Biochemist: The target is a BON domain-containing protein from the Patescibacteria group, possibly just one domain of it: MLTTANAQSLVKVIVEQQRMIIGPLAVEQANKVDGLTITVDLNEVTISGDPKKILMDLVDQYRRLFGQVSVEACKESIKKTLHQIPRQDIPDFLV

The starting design is a 91-residue minibinder: SEVAKQAAIEKLFRYLIVAIRLLEKAREIQDANPTPEIERLIAIVEDIIEKIVRLIIKLMKGILTVEEVYEKIEEYGFEESLEELYKKIMN

Predicted starting complex, target first:
């Protein structure tokens, strides 16, 4: 089961890496996800709702606009962070 | 150099912002009235977006040099293609 704290960490890493690839669109698009608010400096991530659904919606937001390559970039960006999260807490769509 | 690399990335960001705005508008048009023409325009814009994102990733990973990225920008004709698409989608 994915905790809100672990989901917040994954959101930060995903958005941070996307910002390197798509610039200011990364934060803008993340804030369009229902139940997700993230500051421009990435220091405050607020999740309201199911953490797994919010992460899935975030990845889908990037996929719908930037294509499948953005999904693969999301998976690549979190690999190092996933080593710090128990495997049972990692959503299957991020593996 | 890092200055040249950042300048190339920022140029690609500017193209990407335009392409995303075009995609968002084209999908709005499609949702209101789906036609083969708007579907074709969406596919073209999606292809441009993918190409831009792949160039940024390759530059960041060192797979392409700054010079090679500028060659690809010219080869792909992003400026011309996006200008033409803008006229078709935003007019």
């Amino acid at each position: 089961m994915l905790t809100t704290a672990n989901a917040q960490s994954l959101v930060k890493v995903i958005v941070e890496q996307q910002r390197m690839i798509i610039g200011p669109l990364a934060v803008e698009q993340a804030n369009k996800v229902d139940g997700l608010t993230i500051t421009v400096d990435l220091n405050e991530v607020t999740i309201s709702g199911d953490p797994k659904k919010i992460l899935m919606d975030l990845v889908d937001q990037y996929r719908r606009l930037f294509g499948q390559v953005s999904v693969e970039a999301c998976k690549e960006s979190i690999k190092k962070t996933l080593h710090q999260i128990p495997r049972q807490d990692i959503p299957d769509f991020l593996v | 150099s890092e200055v040249a690399k950042q300048a190339a990335i920022e140029k690609l960001f500017r193209y990407l912002i335009v392409a995303i705005r075009l995609l968002e508008k084209a999908r709005e048009i499609q949702d209101a009235n789906p036609t083969p023409e708007i579907e074709r325009l969406i596919a073209i814009v999606e292809d441009i977006i993918e190409k831009i994102v792949r160039l940024i990733i390759k530059l960041m990973k060192g797979i392409l040099t700054v010079e090679e990225v500028y060659e690809k920008i010219e080869e792909y004709g992003f400026e011309e293609s996006l200008e033409e698409l803008y006229k078709k989608i935003m007019n």

Where do they meet?

Structural biologist: Every structure and binding outcome here is computed, not measured. The binder lays helices 1 and 2 over a hydrophobic patch formed by target M20, I21, I22, L25, L65 and F66. Helix 1 also makes polar contacts with target E28, Q29, K32 and the backbone of R64.

Biochemist: Give me a verdict on the first step, I20W in the binder: tighter, looser or the same?

Structural biologist: Much looser, by prediction. I20, on helix 1, sits against target L25, L65 and F66. With tryptophan there, no reliable bound arrangement emerges. The large ring probably cannot fit, and the starting design remains the current lead.

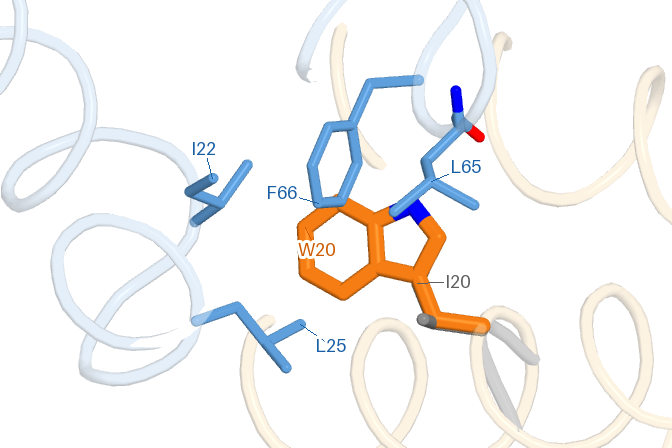
I20W is overlaid on the earlier pose beside target I22, L25, L65 and F66, with the old side chain gray, the new one orange and target residues blue. In every panel, a dashed line is a polar contact in that particular model; the text counts only contacts that most of the models share.

Biochemist: Would I20T bind more weakly than the current lead, or more strongly?

Structural biologist: Far more strongly, the prediction says. Threonine touches the same target residues, L25, L65 and F66, so the contacts alone don't explain the gain. It is branched like isoleucine but smaller, and may suit a cramped spot. I20T is carried forward.

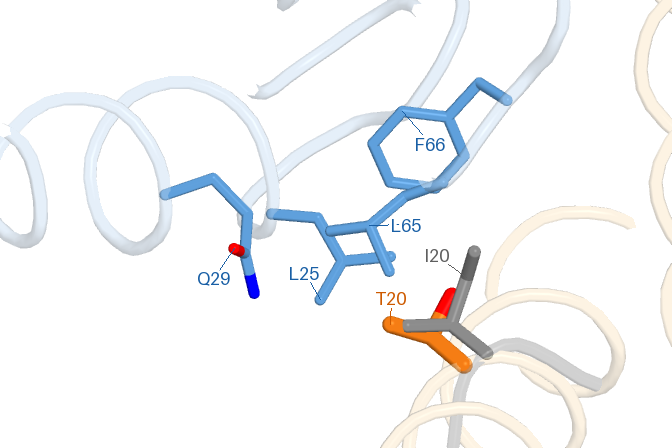
I20T is shown with target L25, Q29, L65 and F66.

Biochemist: I need a binder at least as good as the current lead. Does I49T clear that bar?

Structural biologist: No, it is predicted to fall short. Either residue at this helix 2 position meets target F66, but the variant loses the contact between binder T20 and that ring. A smaller, more polar side chain may support the packing around F66 less well. I49 stays.

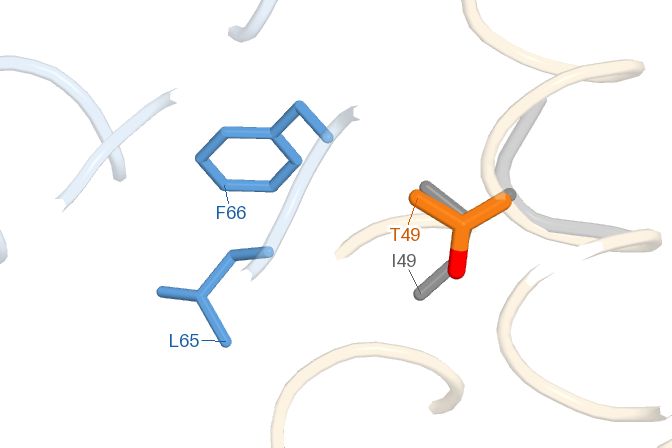
I49T is shown with target L65 and F66.

Biochemist: Assume L16M is introduced. Is binding predicted to drop?

Structural biologist: Yes, it is predicted to drop sharply. L16, on helix 1, nestles among target I22, L25 and F66. Methionine keeps I22 and L25 but trades F66 for L65. Leucine's branched shape seems to fill this space better than a flexible chain, so it is retained.

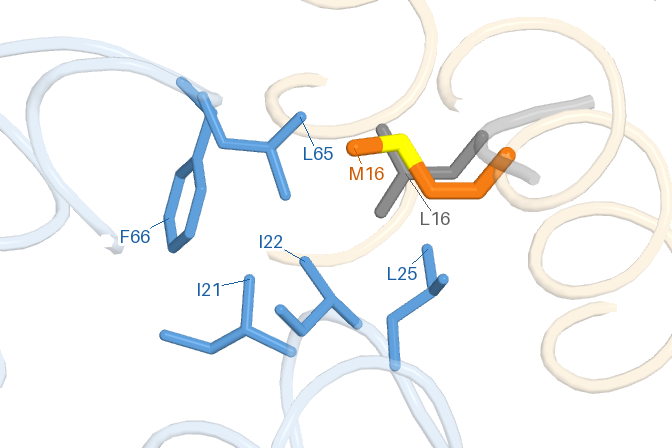
L16M is shown with target I21, I22, L25, L65 and F66.

Biochemist: Would you expect R27N to loosen the binder's hold?

Structural biologist: Yes, the modelled hold loosens greatly. R27, on helix 1, hydrogen-bonds to the backbone of target R64, whereas the variant cannot be placed on the target with confidence. Asparagine may be too short to reach, and the change is dropped.

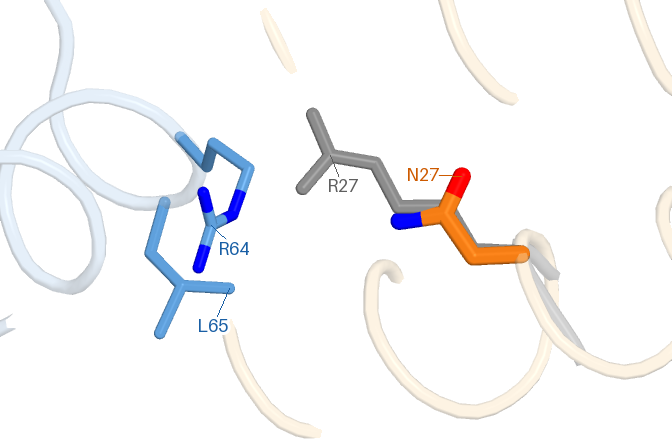
R27N is overlaid on the earlier pose beside target R64 and L65.

Biochemist: Estimate whether M60S improves, impairs or maintains binding.

Structural biologist: It is expected to maintain it. Binder M60, on helix 2, leans on target M20, while serine makes no lasting contact. That packing apparently adds little by itself. The current lead is unchanged.

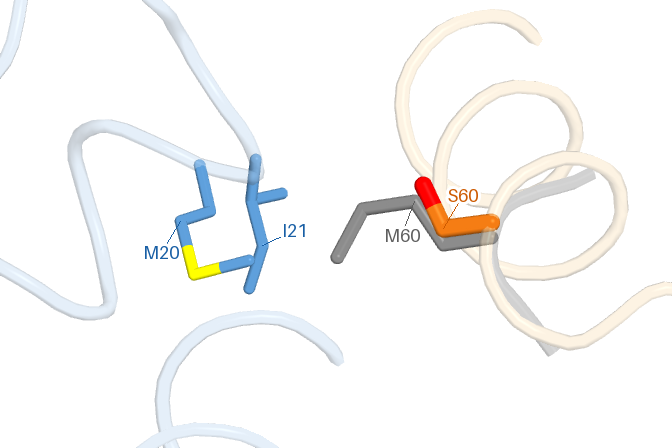
M60S is shown with target M20 and I21.

Biochemist: What is the verdict on V53I: tighter, looser or the same?

Structural biologist: Tighter, as computed. V53, on helix 2, only grazes target I21, I22, F66 and V69. Isoleucine settles against I22 and F66, its extra carbon plausibly filling a hydrophobic gap. V53I joins I20T in the current lead.

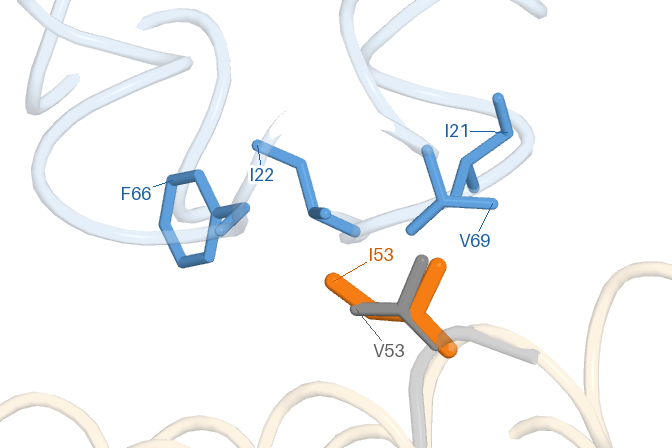
V53I is shown with target I21, I22, F66 and V69.

Biochemist: Would L23M make binding weaker or stronger?

Structural biologist: Probably neither, as the predictions are roughly equal. Both side chains rest against target L65 from helix 1, suggesting some tolerance for different hydrophobic shapes here. L23 stays.

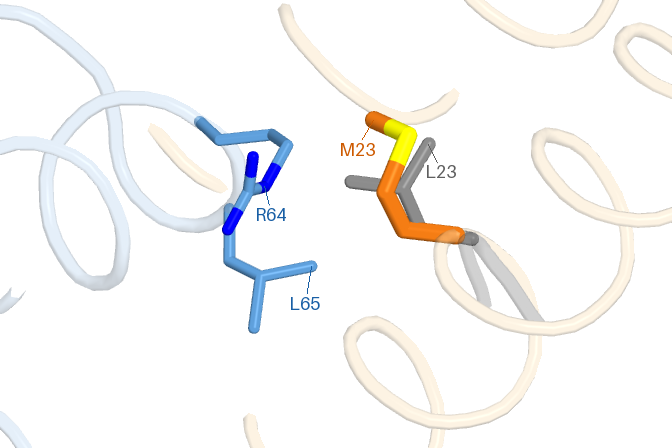
L23M is shown with target R64 and L65.

Biochemist: Does E24D at least match the current lead?

Structural biologist: No, its predicted binding falls far short. E24, on helix 1, forms a hydrogen bond with target Q29 and a salt bridge with target K32. The aspartate variant yields no dependable complex. It keeps the charge but is a carbon shorter, so reach probably matters. E24 is kept.

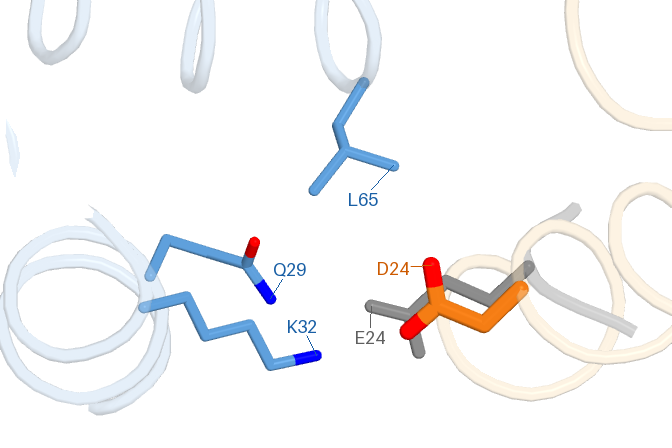
E24D is shown with target Q29, K32 and L65.

Biochemist: Suppose the next step is R27E. Does predicted binding drop?

Structural biologist: Yes, a steep drop is predicted. R27 donates a hydrogen bond to the backbone of target R64, despite lying near that residue's positive charge. Glutamate might seem a good partner for the charge, yet the variant's placement becomes uncertain. It cannot donate that bond and presumably offers little packing in exchange. R27 stays.

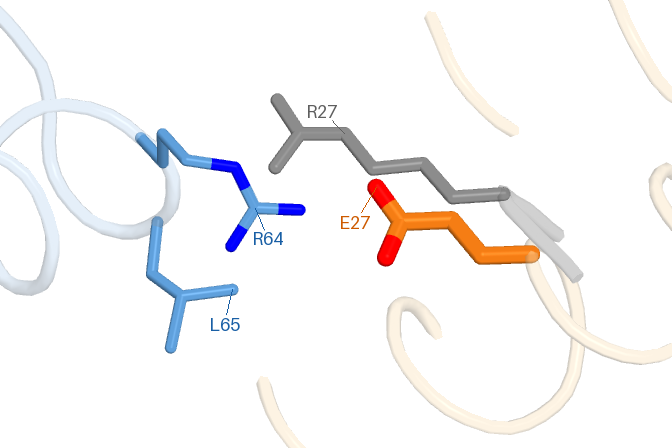
R27E is shown with target R64 and L65.

Biochemist: Would you expect M60R to loosen the hold?

Structural biologist: No, it is predicted to tighten it. Arginine preserves methionine's packing against target M20 and adds a hydrogen bond to its backbone. A long aliphatic stem with a polar tip seems suited to doing both. M60R enters the current lead.

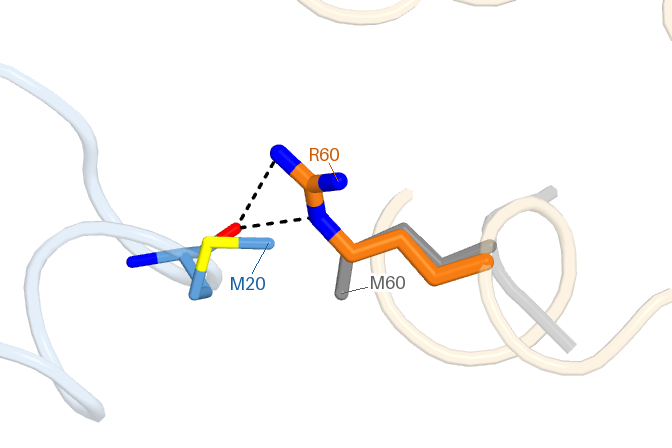
M60R is shown with target M20.

Biochemist: What is your estimate for R27F: does it improve, impair or maintain binding?

Structural biologist: It likely maintains it, going by the prediction. The hydrogen bond to the target's R64 backbone gives way to ring packing against R64 and L65. Meanwhile, binder T20 loses touch with target L65, and binder E24 comes near the like charge of target E28. The new packing may offset those costs. The current lead keeps R27.

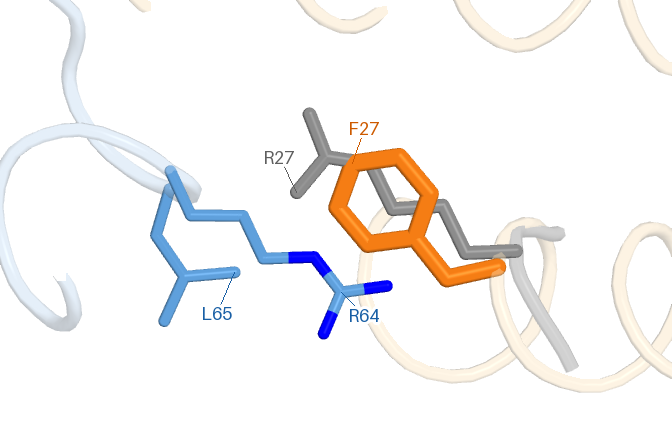
R27F is shown with target R64 and L65.

Biochemist: Tighter, looser or the same with I49Q?

Structural biologist: Looser, in the prediction. Glutamine gives up isoleucine's packing against target F66 for a hydrogen bond to the backbone of target L65, and binder E24 loses its bond to target Q29. As with threonine, a polar residue seems a poor substitute beside that ring. I49 remains.

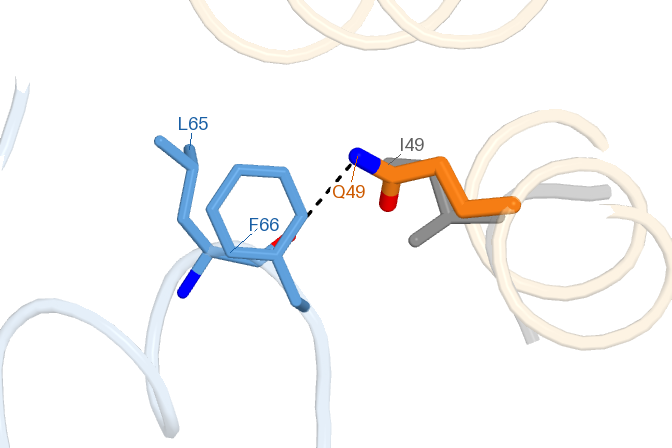
I49Q is shown with target L65 and F66.

Biochemist: Would R60H bind more weakly or more strongly than the current lead?

Structural biologist: More weakly, as modelled. Like arginine, histidine lies against target M20 and hydrogen-bonds to its backbone, so the contacts leave the difference unexplained. R60 is retained.

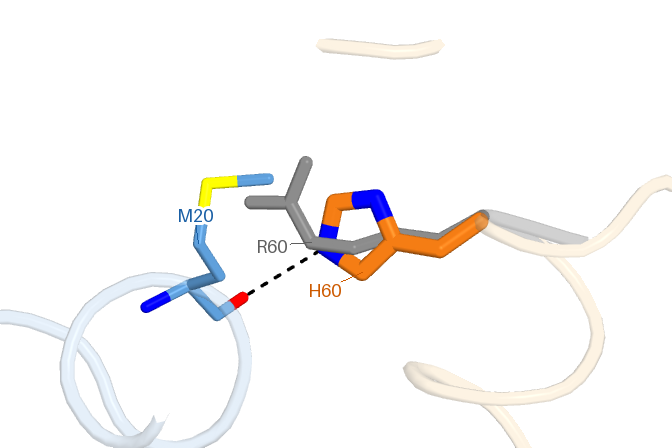
R60H is shown with target M20.

Biochemist: With the current lead as the bar, does K61E clear it?

Structural biologist: No, it is predicted to miss by a wide margin. K61, on helix 2, forms a salt bridge with target E76, while glutamate finds no stable partner. Reversing the charge probably turns attraction into repulsion, so K61 stays.

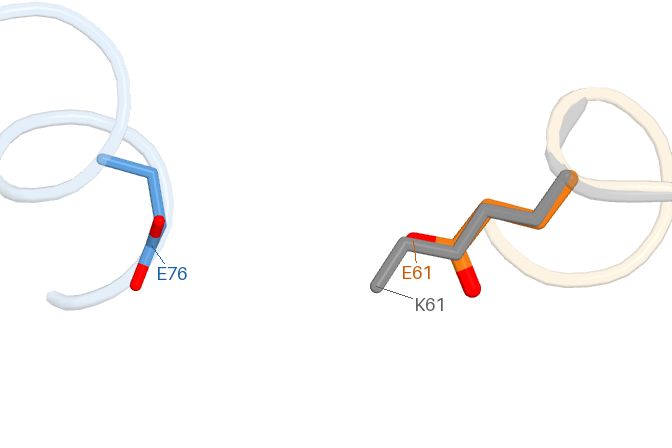
K61E is shown with target E76.

Biochemist: Assume R60F is introduced. Is binding expected to fall?

Structural biologist: Yes, a large fall is expected. Phenylalanine still touches target M20, but its side chain cannot make arginine's hydrogen bond to that backbone. Methionine and serine lack the bond too, so the rigid ring may carry a further cost in fit. The change is not kept.

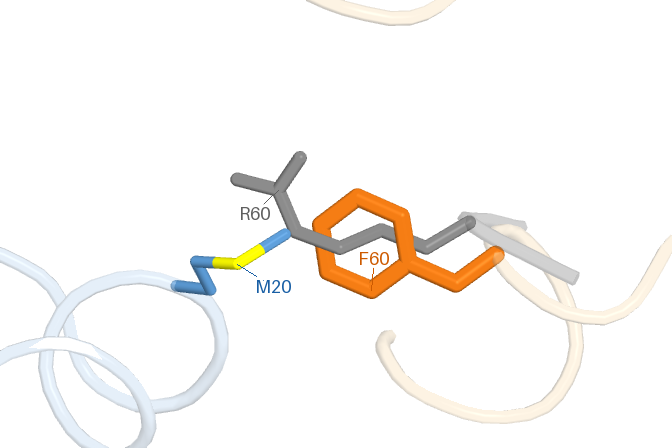
R60F is shown with target M20.

Biochemist: Would F13W loosen the binder's hold?

Structural biologist: No, the computed hold is about the same. Either ring on helix 1 covers target I22, G23 and P24. Tryptophan adds a hydrogen bond to the backbone of target I21, while binder I53 loses target I22 and picks up target S70. These shifts may cancel out, and F13 stays.

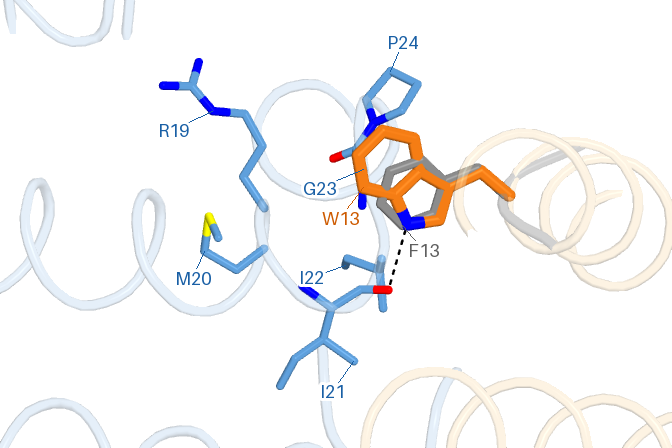
F13W is shown with target R19, M20, I21, I22, G23 and P24.

Biochemist: Which design comes out best overall?

Structural biologist: The one carrying I20T, V53I and M60R. It is predicted to bind far better than the start, with a confidently modelled interface: SEVAKQAAIEKLFRYLIVATRLLEKAREIQDANPTPEIERLIAIVEDIIEKIIRLIIKLRKGILTVEEVYEKIEEYGFEESLEELYKKIMN

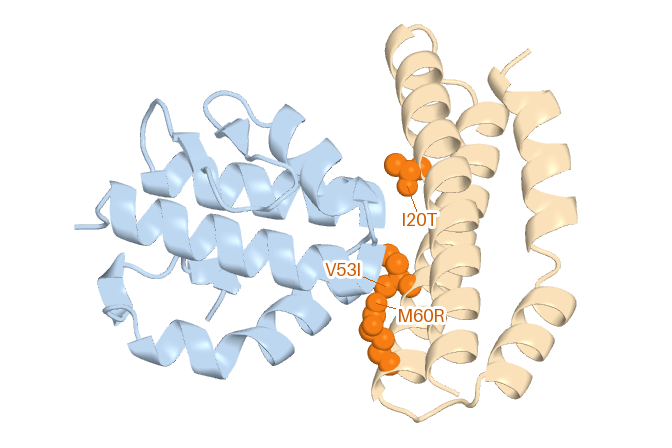
The final complex shows the target in pale blue and the binder in pale orange, with the side chains from I20T, V53I and M60R as orange spheres.

Biochemist: What does this target want from a binder?

Structural biologist: The predictions favor closely fitted side chains over its hydrophobic patch. Around target F66, that means leucine at binder position 16, isoleucine at 49 and 53, and the smaller threonine at 20. Binder F13 and L23 extend the packing and tolerate tryptophan and methionine, respectively. Binder I17, R54, I56 and I57 also lie against the target, and binder R21 pairs with target E28, but no change tests their importance.

Around the patch, the predictions favor long polar side chains on the binder: E24 for target Q29 and K32, R60 for the target's M20 backbone, and K61 for target E76. Binder position 27 can use either arginine's hydrogen bond or phenylalanine's packing.

They disfavor a bulky ring at binder position 20, methionine at 16, polar residues at 49, a shorter acid at 24, asparagine or glutamate at 27, histidine or phenylalanine in place of R60, and a reversed charge at 61.